# Side-chain substitutions at a nanobody–monooxygenase interface

The target was an antibiotic biosynthesis monooxygenase from Actinomycetota.

Target sequence: MLQDRRSTLMARPGLVIQFKTKPDTAEQFNDILVRALEHVEAEAGTRPWLTLRAEQDPTVFFLVDLFDDEDARNAHLGGAAAELILGTGGDLLAEAPTPVPTTLVAGKAV

Starting nanobody, numbered sequentially along the chain: DVQLQESGGGLVQAGGSLRLSCAASGSIDSFALVGWWRQAPGKEREFVARIIKGKKTRLADSVKGRFTISIDSAENTLALQMNRLKPEDTAVYYCFAIYLGSYWGQGTQVTVSS

All structures and changes in binding were predicted computationally, and none was measured.

## CDR3 and the target's proline-rich segment

The first step, I98Y/G101I, altered two CDR3 residues: Ile98 rested against target Pro99, and Gly101 grazed target Pro99 and Pro101. There was reason to expect that the pair made binding much weaker, and the starting design remained the parent. The variant could not be placed reliably on the target. The larger side chains may have crowded the prolines, although neither mutation was tested alone.

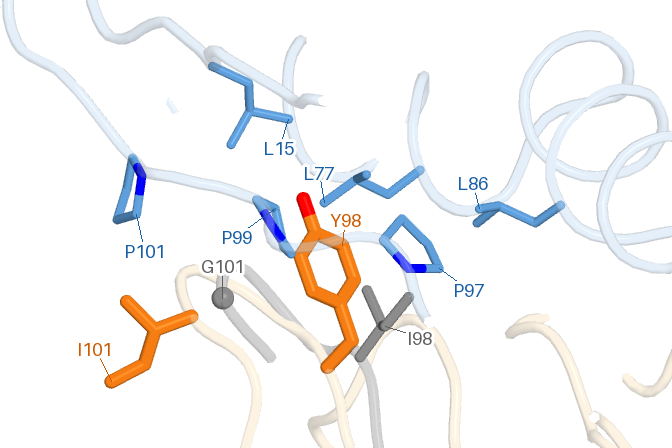
I98Y/G101I near target Pro97, Pro99 and Pro101, with old side chains gray, new ones orange and target residues blue. Throughout, dashed lines are the polar contacts of just the one model drawn; a bond that most other predictions lack is treated as absent in the text.

F96Y/G101D changed the same glycine together with binder Phe96, which lay against target Ala96. This variant was predicted to bind about as well as the parent and was not kept. Tyr96 retained the alanine contact and hydrogen-bonded to the backbone of target Pro97, while Asp101 met target Pro101. Binder Arg50 also gained contacts with target Leu86 and Gly90, yet these additions brought no evident net benefit.

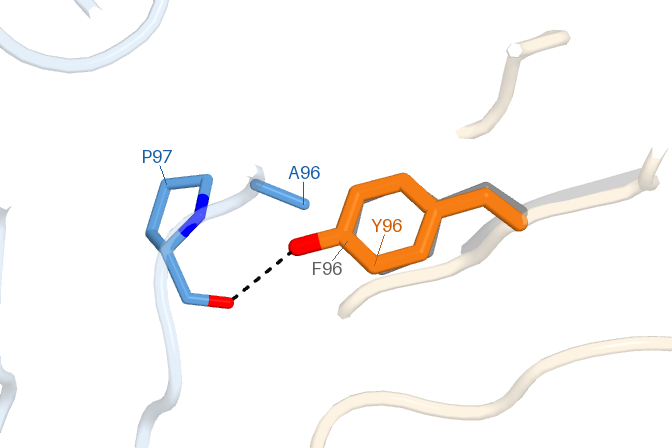
F96Y beside target Ala96 and Pro97.

## CDR2, CDR3 and the target helices

I52K placed a charge at binder Ile52, a CDR2 residue nestled against target Glu83, Leu86 and Gly87. The predicted result was weaker binding, so the parent stood. Lys52 only brushed target Gly78, and binder Lys56 lost its salt bridge to Glu83, although binder Ser102 gained a hydrogen bond to target Thr98. A flexible, charged side chain probably filled this helical patch less well than isoleucine.

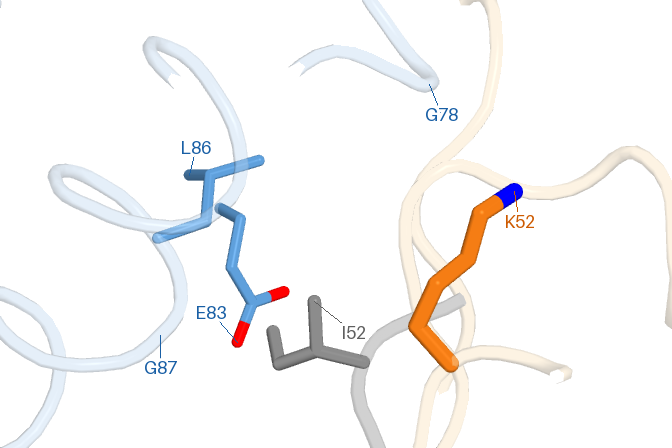
I52K with target Gly78, Glu83, Leu86 and Gly87.

K53R replaced a binder lysine that formed a salt bridge with target Glu83 and a hydrogen bond to the backbone of target Gly78. According to the model, the mutation probably enhanced recognition of the target, and the variant became the parent. Arg53 gave up those bonds to lie against target Leu77 and Gly78 and hydrogen-bond to both the backbone and side chain of target Asn74. Its longer reach and additional donors plausibly explained the gain. Elsewhere, binder Tyr99 and Ser102 engaged target Leu77 and Thr98, respectively, while binder Trp37 lost its contacts.

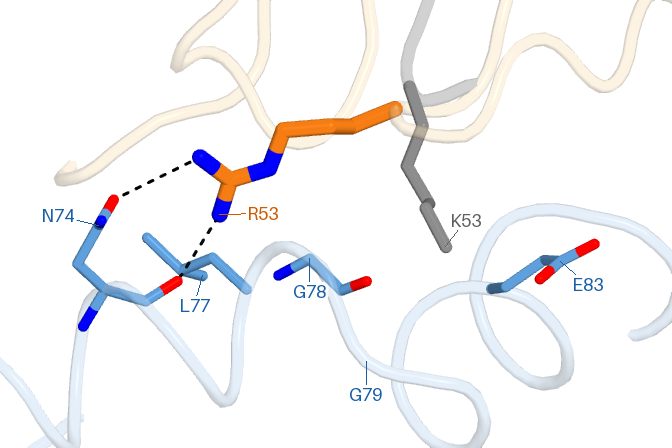
K53R among target Asn74, Leu77, Gly78 and Glu83.

I52E/S102A changed binder Ile52, still seated on the target helix, and removed the Ser102 hydroxyl beside its hydrogen-bond partner, target Thr98. The pair was expected to leave the nanobody far less able to bind, and it was discarded. No dependable complex emerged. Glutamate may have been repelled by target Glu83, but its effect could not be separated from the loss of the serine.

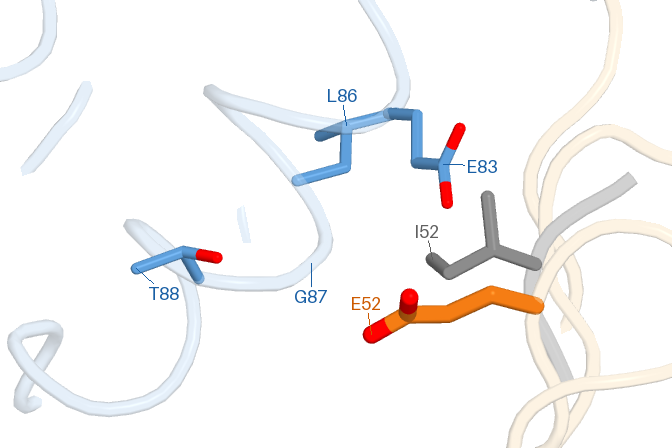
I52E near target Glu83, Leu86, Gly87 and Thr88.

In R58S/Y99R, the binder gave up Arg58, salt-bridged to target Asp91, and Tyr99, which leaned on target Leu77. There were grounds to expect stronger binding, and both mutations were carried forward. The new residues scarcely reached those partners. Binder Trp37 regained target Glu95 and Ala96, and binder Arg50 met target Gly90, whereas binder Arg53 loosened its hold and Lys56 lost its salt bridge. These mixed changes did not readily explain the improvement.

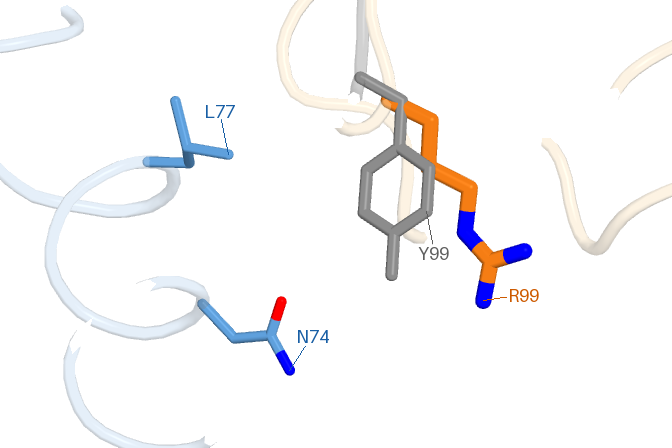
Y99R beside target Asn74 and Leu77.

R50Q/F96R affected both CDR2 and CDR3. Binder Arg50 had paired with target Asp91 and hydrogen-bonded to the target backbone at Gly87 and Gly90, while binder Phe96 covered target Ala96. The variant was predicted to bind far less avidly than the parent and was set aside. The nanobody adopted a different orientation, with Gln50 bonded to target Asn74, and Arg96 to target Glu83 and the Leu77 backbone. This suggested that at least one replaced residue had helped fix the earlier arrangement.

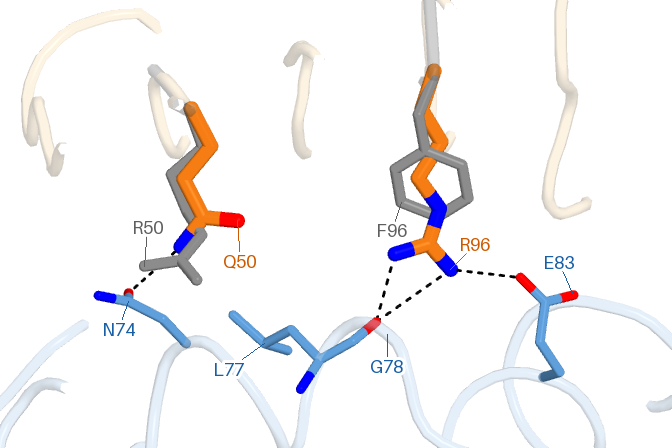
R50Q/F96R with target Asn74, Leu77, Gly78 and Glu83, the old binder superimposed on the new pose.

R53Y exchanged binder Arg53, by now only in slight contact with target Leu77 and Gly78, for an aromatic residue. What it produced in the prediction was much weaker binding, and arginine was retained. Tyr53 nevertheless pressed against target Leu77, Gly78 and Glu83 and hydrogen-bonded to the Leu77 backbone. The contacts therefore did not account for the decline; losing a positive charge near an acidic helix offered one possible explanation.

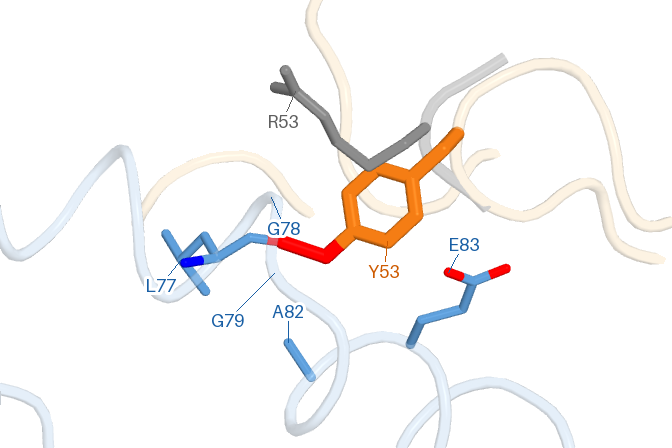
R53Y among target Leu77, Gly78, Ala82 and Glu83.

R53M/S58D replaced the same arginine along with binder Ser58, which just reached target Asp91. By the model's account, the pair probably impaired recognition severely, and it was dropped. No binding mode could be assigned with confidence. Removing a positive charge while adding a negative one may have made CDR2 a poor match for target Glu83 and Asp91.

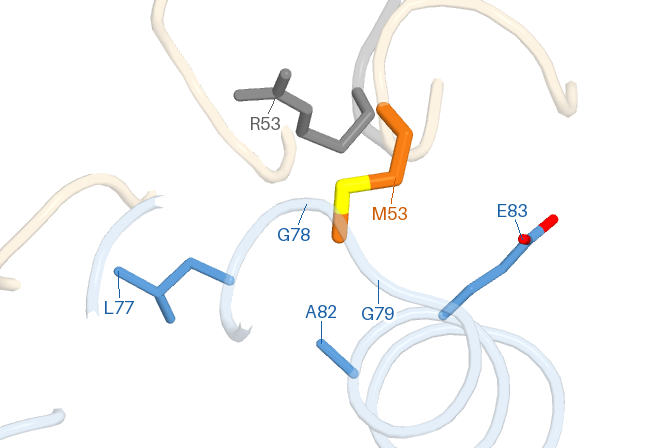
R53M near target Leu77, Gly78, Ala82 and Glu83.

## Nonpolar contacts and their neighbours

I98R/G101W revisited binder Ile98, on target Pro99, and binder Gly101, at the margin of target Pro99 and Pro101. The resulting nanobody was modelled as far less able to bind, so the parent was unchanged. Its position on the target was uncertain. As in the first step, both side chains had grown, consistent with limited room over the target strand.

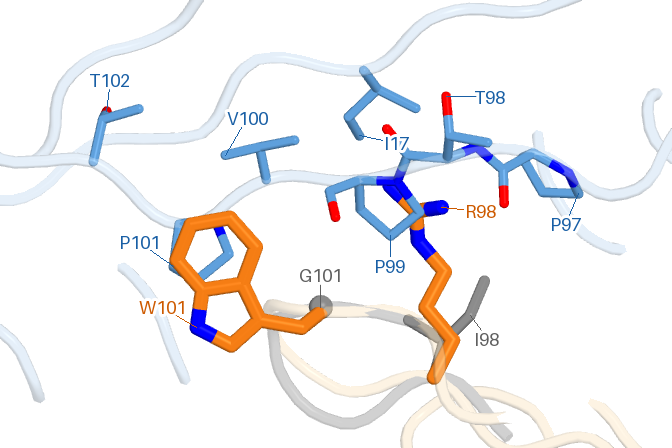
I98R/G101W, overlaid on the parent's pose, along target Pro97 to Thr102.

I52R/I98V substituted two binder isoleucines, Ile52 on target Glu83, Leu86 and Gly87, and Ile98 on target Pro99. There was reason to expect much weaker binding, and neither mutation was kept. The prediction yielded no trustworthy arrangement of the two chains. Nonpolar packing may have been disturbed on the helix and the strand at once.

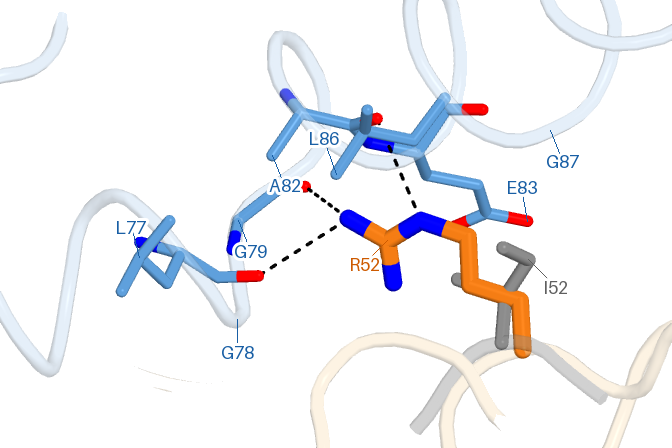
I52R with target Leu77, Gly78, Glu83, Leu86 and Gly87.

I52R was then made alone, replacing only the isoleucine on the target helix. This variant was predicted to bind less avidly than the parent and was also rejected. Arg52 kept contact with target Leu86 but lost Gly87, and both it and binder Lys56 formed salt bridges with target Glu83. Charge pairing apparently could not replace the fit of isoleucine. The milder decline also implied that I98V had contributed to the preceding result.

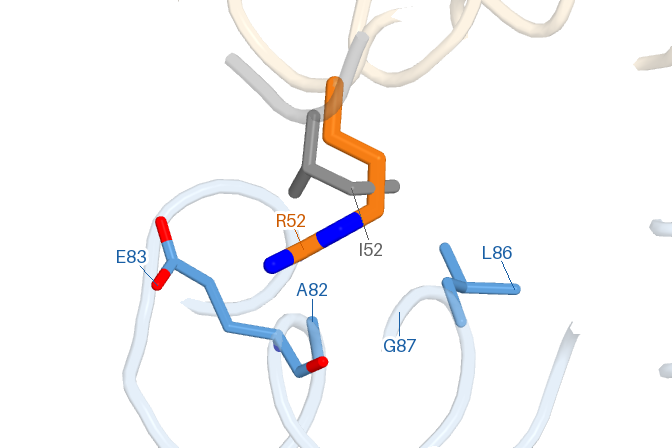
I52R beside target Ala82, Glu83, Leu86 and Gly87.

R53Y/L100E changed binder Arg53, loosely adjoining target Leu77 and Gly78, and binder Leu100, which lay against target Arg73 and Pro101. The computed effect was much weaker binding, and the parent was retained. Tyr53 hydrogen-bonded to the target backbone at Leu77 and Glu83. Glu100 kept Pro101 but lost Arg73, despite their complementary charges. Because R53Y alone had been strongly unfavourable, the glutamate's own cost remained unknown.

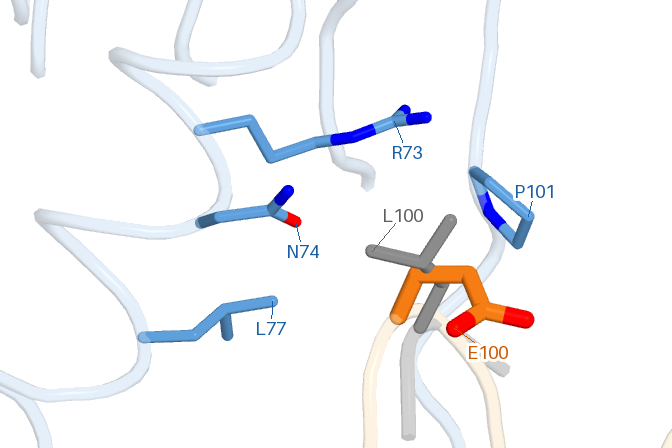
L100E among target Arg73, Asn74, Leu77 and Pro101.

R53F/F96V put another ring in place of that lightly engaged arginine and shortened binder Phe96, the partner of target Ala96. In the model, this probably impaired recognition greatly, and the variant was not pursued. No reliable complex was available to inspect. The lost charge, reduced coverage of the alanine, or both could have been responsible.

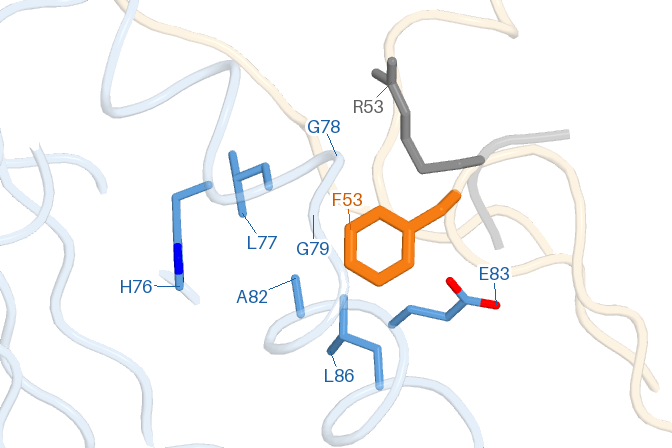
R53F, overlaid on the parent's pose, near target Leu77, Gly78, Glu83 and Leu86.

## The surface around target Leu86 and Gly87

G54S/S58F altered binder Gly54, which had no consistent target contact, and binder Ser58, on the fringe of target Asp91. The pair was expected to leave the nanobody better able to bind, and it formed the new parent. Ser54 hydrogen-bonded to target Glu83, and Phe58 settled on target Gly87, where the absence of a side chain could let a ring approach the backbone. Either mutation might have supplied the gain. Binder Arg53 also bonded to target Asn74 and binder Ile98 reached target Pro97, while binder Ile52 and Trp37 released target Gly87 and Glu95, respectively.

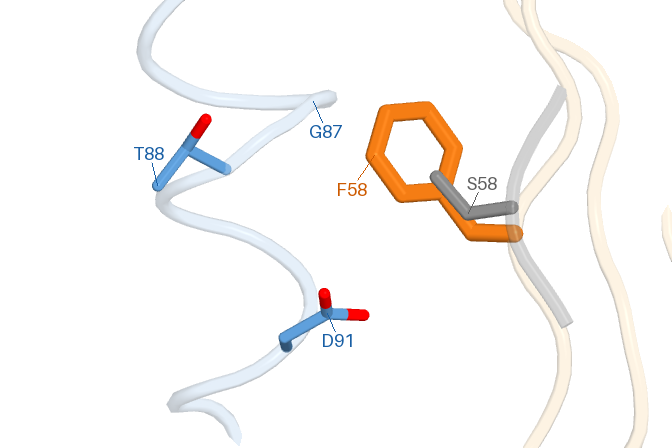
S58F beside target Gly87, Thr88 and Asp91.

F58V/I98T removed that ring from target Gly87 and put a polar residue in place of binder Ile98, which spanned target Pro97 and Pro99. Much weaker binding was to be expected, and the parent stood. The variant found no well-defined position on the target. Both replacements were smaller and may have left nonpolar surface uncovered, although their separate effects were unresolved.

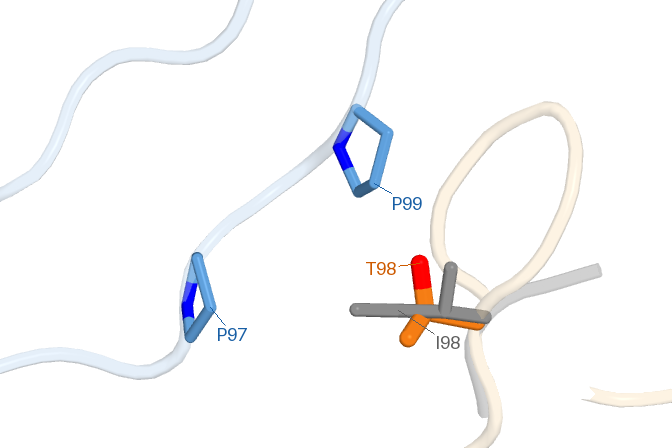
I98T with target Pro97 and Pro99.

L33K/G101P changed CDR1 Leu33, in contact with target Leu86, and CDR3 Gly101, which still skimmed target Pro99 and Pro101. The variant was predicted to bind far less avidly than the parent and was not adopted. Its complex was too uncertain to interpret. Lysine may have brought charge into a nonpolar contact, or proline may have prevented a loop conformation available to glycine.

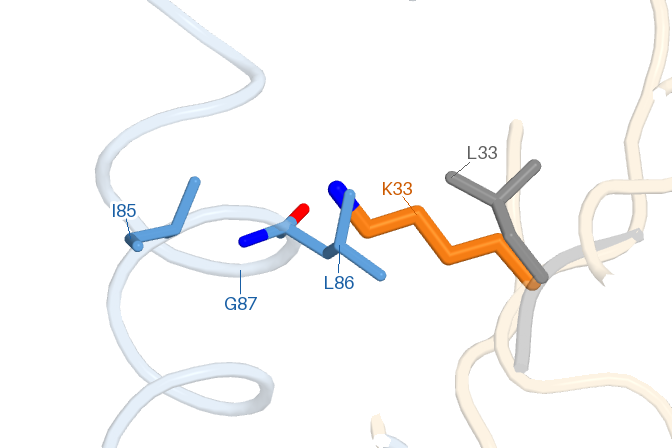
L33K, overlaid on the parent's pose, near target Ile85, Leu86 and Gly87.

## The interface as a whole

The best design carried K53R/G54S/R58F/Y99R and was predicted to bind far more strongly than the starting nanobody, through a confidently modelled interface.

Final sequence: DVQLQESGGGLVQAGGSLRLSCAASGSIDSFALVGWWRQAPGKEREFVARIIRSKKTFLADSVKGRFTISIDSAENTLALQMNRLKPEDTAVYYCFAIRLGSYWGQGTQVTVSS

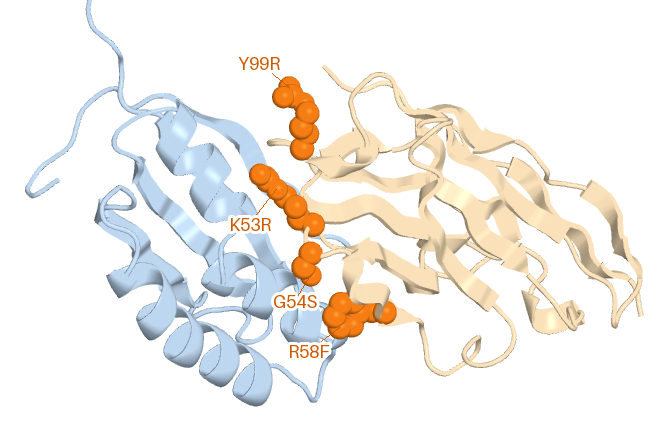
The final complex, with the target pale blue, the binder pale orange and side chains that differ from the start as orange spheres.

On the target helices, the predictions favoured nonpolar packing flanked by hydrogen-bond donors. Binder Leu33 and Ile52 covered target Leu86, and the binder's Phe58 ring lay on target Gly87. Around them, binder Arg50 engaged target Asp91 and the helix backbone, binder Ser54 bonded to target Glu83, and binder Arg53, preferred over lysine and tyrosine, reached target Asn74.

Along the proline-rich segment, they favoured hydrophobic binder residues: aromatic Trp37, Phe96 and Trp104 around target Ala96, Ile98 over target Pro97 and Pro99, and Leu100 against target Arg73 and Pro101, with the small Ser102 also touching target Pro99. Tyrosine at binder position 96 and aspartate at 101 were tolerated together.

The predictions argued most directly against charge at binder position 52 and tyrosine at 53, even where these added salt bridges or hydrogen bonds. On the weaker evidence of paired mutations, they also disfavoured other neutral residues at 53, replacement of Leu33, Arg50 or Ile98, loss of the ring at 96, and bulky or rigid residues at 101.